The target is a CesT family type III secretion system chaperone from Erwiniaceae. The site of interest spans two helical stretches, the loop following the first of them, and neighbouring strands.

Target sequence: MAASNALKNLLMPLLQAPGEAAPALEDSDSYTLSLSQDLLLELSETPQEFLTVSCLLDIPQERYDEWETLAILLQSNLLGMEHPPIITGLLIEQKKVILWTRQPFVVMDTQSMKVLVERFARQAEHVQAWLLESVETESVEE

The binder is a nanobody (VHH), which starts as: EVQLVESGGGLVQAGGSLRLSCVASGIIESFDNMAWYRQPPGNERDWVATIFVRSTFYADSVKGRFTVSRDNAKNTLYLQMNSLEPEDTATYYCWDSEDNIWGQGTLVTVSS

Computed backbone of the complex, before any changes:
Amino acid sequence: MAASNALKNLLMPLLQAPGEAAPALEDSDSYTLSLSQDLLLELSETPQEFLTVSCLLDIPQERYDEWETLAILLQSNLLGMEHPPIITGLLIEQKKVILWTRQPFVVMDTQSMKVLVERFARQAEHVQAWLLESVETESVEE
Amino acid sequence: EVQLVESGGGLVQAGGSLRLSCVASGIIESFDNMAWYRQPPGNERDWVATIFVRSTFYADSVKGRFTVSRDNAKNTLYLQMNSLEPEDTATYYCWDSEDNIWGQGTLVTVSS
Repeated sequence: MAASNALKNLLMPLLQAPGEAAPALEDSDSYTLSLSQDLLLELSETPQEFLTVSCLLDIPQERYDEWETLAILLQSNLLGMEHPPIITGLLIEQKKVILWTRQPFVVMDTQSMKVLVERFARQAEHVQAWLLESVETESVEE
Repeated sequence: EVQLVESGGGLVQAGGSLRLSCVASGIIESFDNMAWYRQPPGNERDWVATIFVRSTFYADSVKGRFTVSRDNAKNTLYLQMNSLEPEDTATYYCWDSEDNIWGQGTLVTVSS
């Protein structure tokens, strides 16, 4: 199997100036970018020839139990999404929310990669902050 | 029309520390994607450190001694240089990836 450097090739121009010595970045099928709130953005070639960007978010149990929270997460996947779409999913066993997108490398370049990563990061931080907000619930039944 | 201005260079003894600043003027949409390079006297420019989004990357020769950071409120990129060695003597340049913009450089001289 021929090794693919597509992910590294898209990432490297964001890390180095043109015509300068390349940073010593290890070859890898995945790289991790740190976001605020201890979030980790994973960029990977999975499956081969595809860029996958993903981020796992924490969801407090009381938010997880709230049908309205889950309904809003589902609404984020509607047909009016910006391209490339960022998909919201639920990992039931882990009780995690996952944001992810997948694009063939052939349609990506350095600029679209930069725009996607920035947009993904902003959305992940926004959704995580929203999930951590207190649930507006009265403890008194009516 | 974005400009980058480095400062903070100077003469320091081996083992000492310096903090470099790179102030961006104008609007930079990609401030998160910035790097430090250095050009030793008589040599080609070498990569030192990069900040991408919030992740940082370092050349092996400076890892553990240098720290890149950013203050978004001041549009400023920093390079904290500790445990300086004479081999760190160079003109240090700030680079922004969005428009391939370079600063004018700030000279760091480390005496033995």

All structures and binding outcomes here are computed predictions, not experimental measurements. Residues are numbered sequentially along each chain, rather than by an antibody scheme. Each round makes substitutions in the working design, meaning the best binder so far.

## Round 1

Q: Is the S30→H + R54→S variant predicted to bind the target more strongly than the starting design?

A: No, it is predicted to bind more weakly. CDR1 gains an imidazole ring and CDR2 loses a positive charge. Neither design can be placed reliably on the target, so contacts offer no explanation.

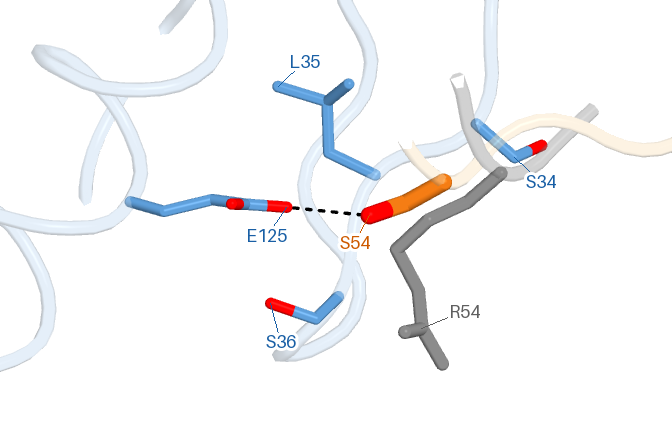
R54→S, with the old side chain gray, the new one orange, and target residues S34, L35, S36 and E125 blue. Throughout, dashed lines are the polar contacts of just the one model drawn; only those that persist from model to model count as bonds in the text.

## Round 2

Q: Claim: the F52→L + F57→E variant and the working design are predicted to bind about equally. True or false?

A: False; modelled binding is worse. CDR2 trades two aromatic rings for a smaller hydrophobe and an acid. The binding geometry is uncertain, and neither substitution can be singled out.

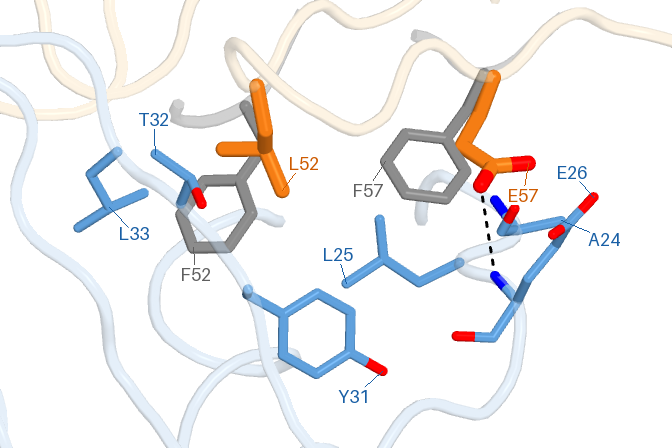
F52→L + F57→E near target L25, Y31 and L33, with the old binder laid onto the new pose.

## Round 3

Q: Does F52→L + N100→G reduce the binder's predicted hold on the target?

A: Yes, the predicted hold is reduced. The same CDR2 leucine now accompanies the removal of a CDR3 side chain. Both pairs containing it fare worse, but their other substitutions could be responsible.

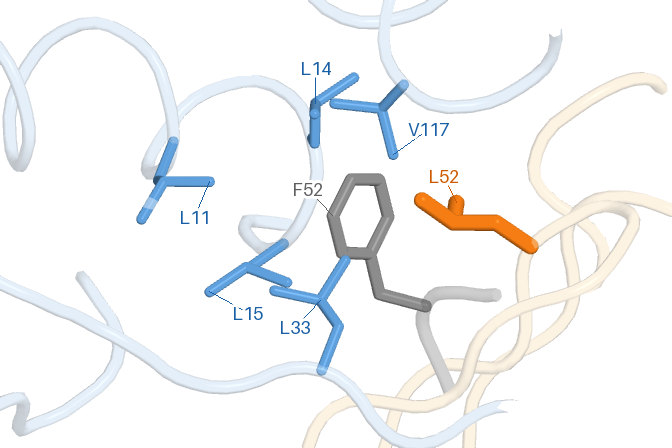
F52→L beside target L11, L14, L15, L33 and V117.

## Round 4

Q: Is the F57→H variant predicted to bind more strongly?

A: No, computed binding is weaker. This CDR2 position receives a smaller, more polar ring, whose partners on the target cannot be assigned with confidence.

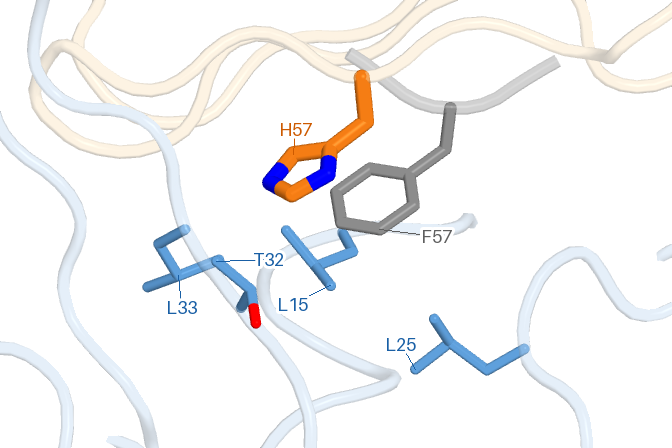
F57→H with target L15, L25, T32 and L33.

## Round 5

Q: True or false: the F57→Y variant and the working design are expected to bind about equally?

A: False; the variant is expected to bind worse. Tyrosine adds only a hydroxyl to the CDR2 ring. Together with histidine, it suggests that polar rings suit this position poorly, though no dependable structure shows why.

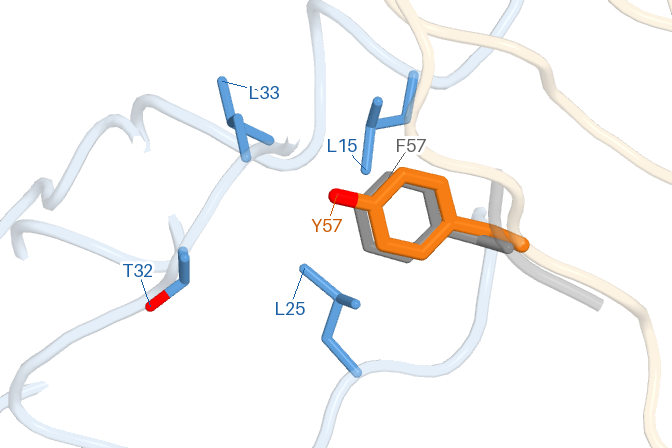
F57→Y with target L15, L25, T32 and L33.

## Round 6

Q: Does R54→K + S97→V loosen the modelled hold on the target?

A: Yes, the modelled hold loosens. Lysine preserves the positive charge in CDR2, while valine replaces a CDR3 serine with a branched hydrophobe. With the binder's placement unresolved, the cause remains open.

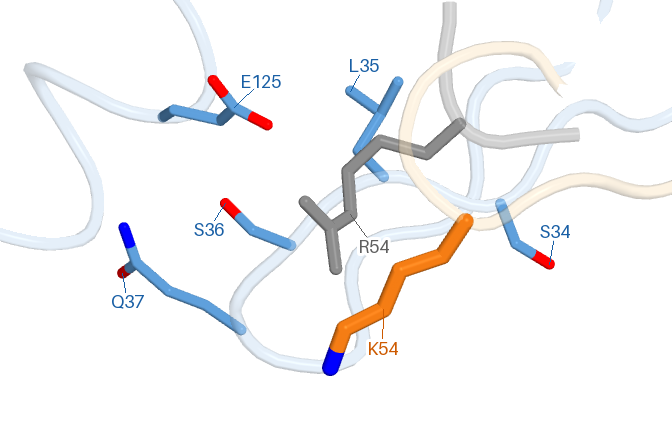
R54→K near target S34, L35, Q37 and E125.

## Round 7

Q: Is the T50→L + N100→H variant predicted to bind more tightly?

A: No, it is predicted to bind less tightly. CDR2 loses a hydroxyl and gains bulk, and a CDR3 amide becomes a ring. There are no trustworthy contacts to separate their effects.

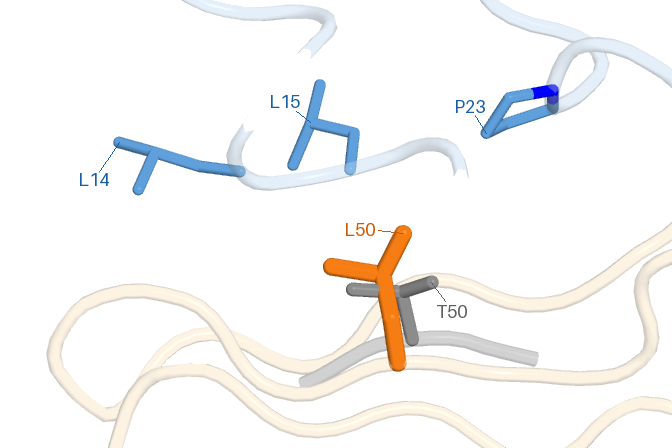
T50→L beside target L14, L15 and P23.

## Round 8

Q: Claim: R54→H + S55→N leaves predicted binding about the same. True or false?

A: False; predicted binding is worse. These adjacent CDR2 substitutions replace a long cation with a mostly neutral ring and a small serine with a larger amide. How either meets the target is unclear.

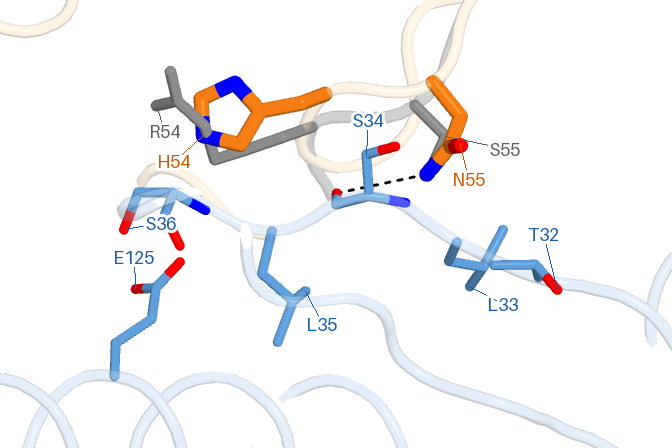
R54→H + S55→N near target L33, S34, L35 and E125.

## Round 9

Q: Does T50→I reduce the computed hold on the target?

A: No, the computed hold is about the same. Isoleucine keeps the branched shape of this CDR2 threonine without its hydroxyl. The binder still lacks a reliable placement, and the starting sequence remains the working design.

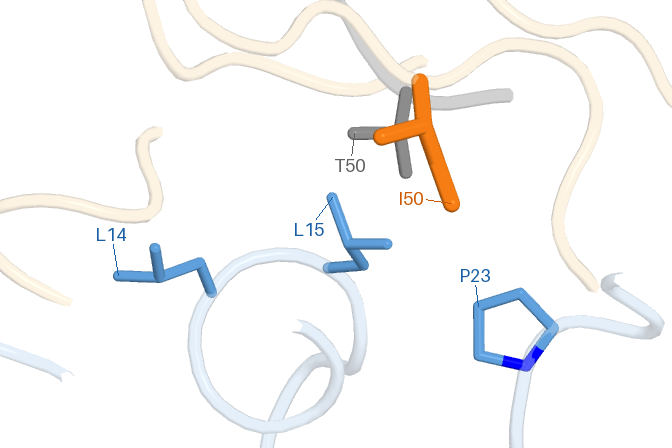
T50→I beside target L14, L15 and P23.

## Round 10

Q: Is the F57→I variant predicted to bind more strongly?

A: Yes, it is predicted to bind far more strongly. Where F57 has no assignable partners, I57 in CDR2 rests against target L25 and L33, a loop leucine and a strand leucine. Isoleucine outperforms phenylalanine, histidine and tyrosine here, and the glutamate-containing pair also fares poorly, so this patch probably prefers a compact, branched hydrophobe. F57→I enters the working design.

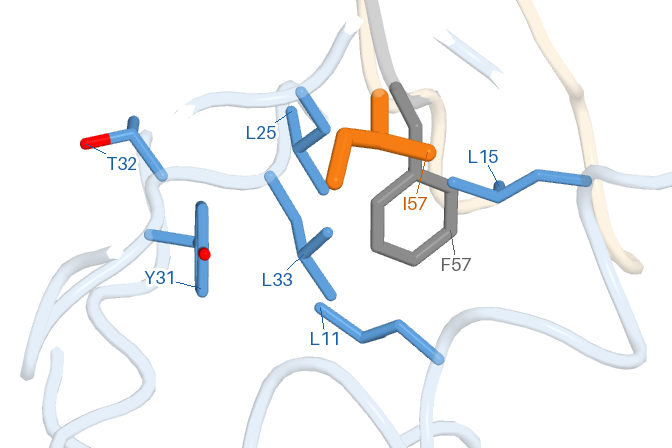
F57→I among target L15, L25 and L33, with the old binder laid onto the new pose.

## Round 11

Q: True or false: the V53→G + E98→D variant and the working design have about equal predicted affinity?

A: False; the variant's predicted affinity is better. In CDR2, V53 lies against target E118, which glycine only grazes. In CDR3, E98 brushes target K114, while the shorter aspartate makes no lasting contact. The backbone of binder R54 gains a hydrogen bond to target E118, although binder I57 loses contact with target L25. Glycine may let the loop settle closer to the helix, but neither substitution is tested alone. Both are carried forward.

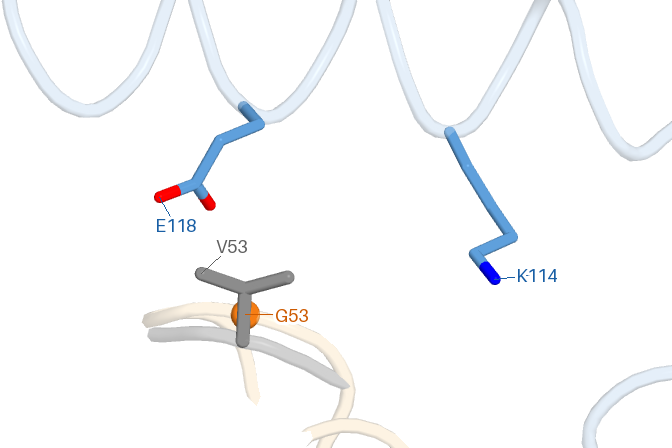
V53→G with target K114 and E118.

## Round 12

Q: Does F52→E + T56→Y weaken the binder's predicted hold?

A: Yes, the predicted hold is greatly reduced. In CDR2, F52 nestles among target L14, L33 and V117; glutamate instead lies against target K114 and forms a salt bridge with it. Nearby, Y56 keeps threonine's backbone hydrogen bond with target S34 and adds packing there. Binder T50 loses its hydrogen bond and packing with target L14, and binder W95 loses target Q16. A salt bridge seems a poor exchange for buried hydrophobic surface, though tyrosine may share the blame. The pair is dropped.

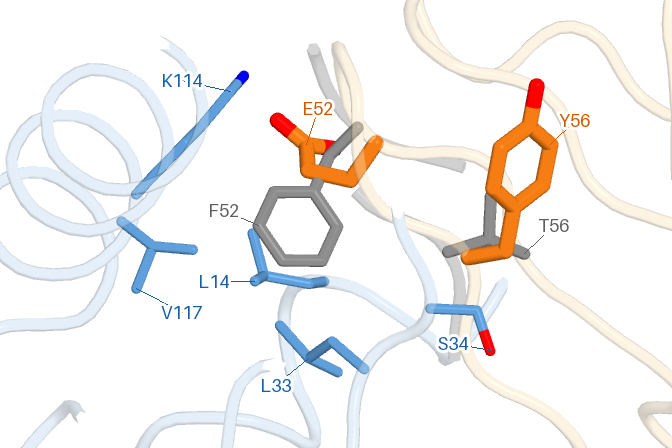
F52→E + T56→Y with target L14, L33, S34, K114 and V117.

## Round 13

Q: Is the S97→H variant predicted to bind more strongly?

A: No, predicted binding is comparable. S97 in CDR3 has no consistent partner, whereas histidine hydrogen-bonds to the backbone of target P13 and leans on target L14. Binder D32 gains a salt bridge with target K114, and binder F52 and I57 gain packing against target K114 and L25, respectively. However, binder T50 loses its hydrogen bond and packing with target L14, and binder R54 its packing against target E118. Gains and losses may cancel, and the working design is unchanged.

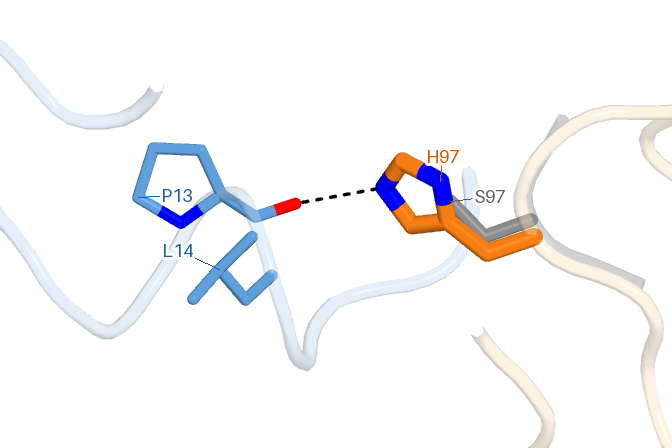
S97→H beside target P13 and L14.

## Round 14

Q: Claim: the F31→W + S55→A variant and the working design are modelled to bind about equally. True or false?

A: True, modelled binding is about equal. Neither ring at CDR1 position 31 engages the target steadily, and alanine at CDR2 position 55 touches target L33 as serine does. The serine hydroxyl therefore seems dispensable. Neither substitution is kept.

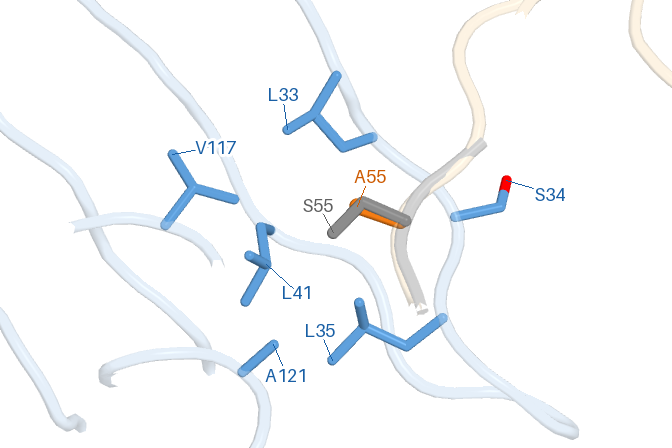
S55→A among target L33, L41, V117 and A121.

## Round 15

Q: Does N33→T + S97→H reduce the expected hold on the target?

A: No, the expected hold becomes firmer. In CDR1, threonine preserves asparagine's hydrogen bond to target K114. H97 again reaches target P13 and L14, which serine does not, and binder D32, F52 and I57 make the same gains as in round 13. This time, binder T50 and R54 keep their contacts. Since S97→H alone is neutral, N33→T makes the difference in its presence, perhaps by accommodating the histidine without disturbing its neighbours. Whether threonine would help alone is unknown. Both join the working design.

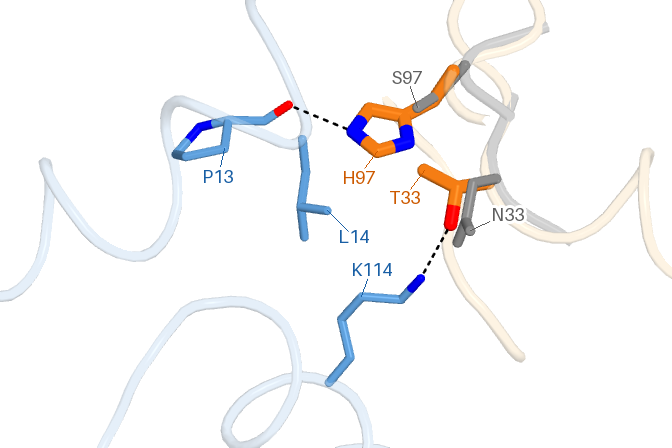
N33→T + S97→H with target P13, L14 and K114.

## Round 16

Q: Is the S55→R variant predicted to bind more strongly?

A: No, it is predicted to bind far more weakly. This CDR2 serine contacts only target L33, while arginine also reaches L41, V117 and E118. Meanwhile, binder F52 loses target V117, and binder R54 loses its backbone hydrogen bond and packing with target E118. A long, charged side chain probably crowds a largely hydrophobic space that accepts serine or alanine. Serine stays.

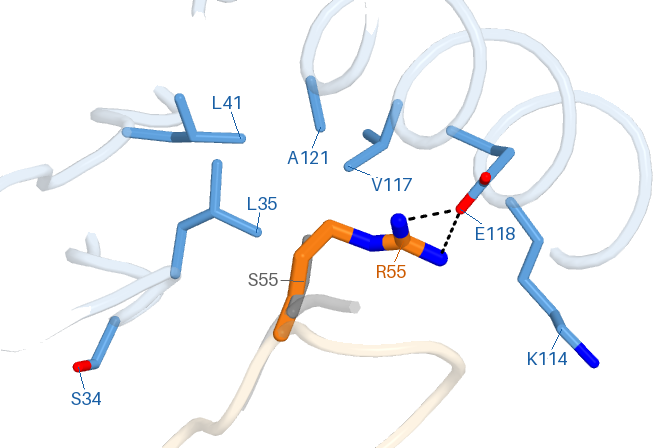
S55→R among target L35, L41, V117 and E118.

## Round 17

Q: True or false: the Y58→G variant and the working design are predicted to bind about equally?

A: True, the predictions are about equal. The CDR2 tyrosine only skims target L25 and S34, and glycine has no persistent contact. Binder T33 gains packing against target L14, and binder T56 adds a hydrogen bond to the backbone of target S34. The ring appears to contribute little, but the working design retains it.

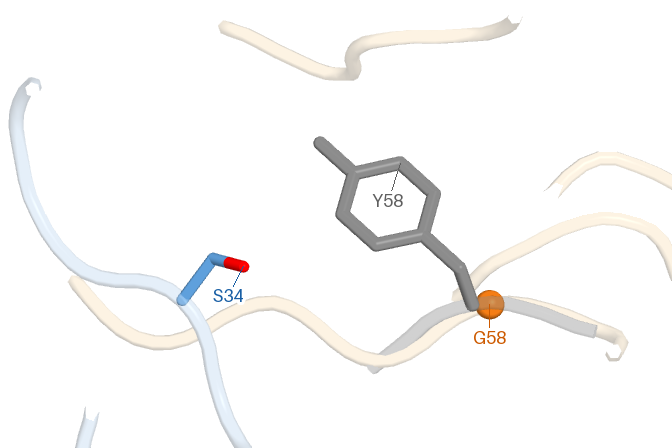
Y58→G beside target S34.

## Round 18

Q: Does T50→P reduce the binder's computed hold?

A: Yes, the computed hold drops sharply. T50 in CDR2 hydrogen-bonds to the backbone of target L14 and sits against L14 and L15; proline keeps only the L15 contact. Binder D32 loses its salt bridge with target K114, and binder Y37 and I57 lose packing against target E20 and L25, respectively, although binder Y58 gains some against target S34. Proline cannot donate a hydrogen bond and restricts the backbone. The restriction may matter more, since isoleucine also lacks a hydroxyl yet is neutral in round 9, albeit in a binder with uncertain placement. Threonine stays.

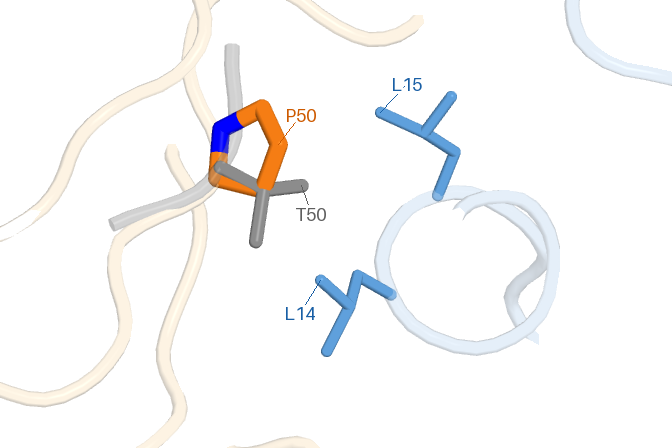
T50→P beside target L14 and L15.

## What this target wants

The best design overall comes from round 15 and carries N33→T + V53→G + F57→I + S97→H + E98→D. It is predicted to bind far better than the start, with a confidently modelled interface.

Final sequence: EVQLVESGGGLVQAGGSLRLSCVASGIIESFDTMAWYRQPPGNERDWVATIFGRSTIYADSVKGRFTVSRDNAKNTLYLQMNSLEPEDTATYYCWDHDDNIWGQGTLVTVSS

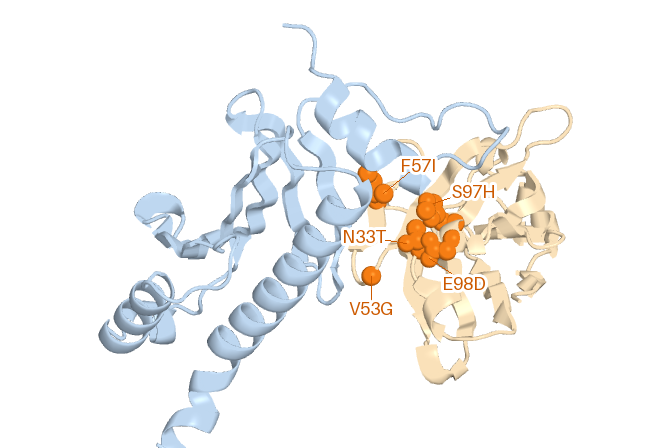
The final complex, with the target pale blue, the binder pale orange, and side chains that differ from the start as orange spheres.

The predictions favor a hydrophobic centre built on CDR2: a branched aliphatic residue at binder position 57 against target L25 and L33, and phenylalanine at 52 against target L14, L33, K114 and V117. They favor a small side chain at 55, and threonine at 50 supplies both packing and a hydrogen bond. Binder W47, never varied, extends this surface over target L15, P23 and L25.

Polar contacts surround that centre. Binder D32 and T33 engage target K114, while binder R54 forms salt bridges with target E118 and E125, despite the nearby positive charge of target R122. Binder T56 pairs backbones with target S34, and binder H97, favored together with T33, bonds to the backbone of target P13. Binder Y37, R45, W95, N100 and W102 cover the target loop between Q16 and E20. Binder G53 and D98 are supported only as a pair.

The predictions argue against aromatic rings at binder position 57, arginine at 55, proline at 50 and probably an acid at 52, whereas 31 and 58 seem tolerant. Above all, they favor added contacts that leave the central packing and its neighbouring hydrogen bonds largely intact.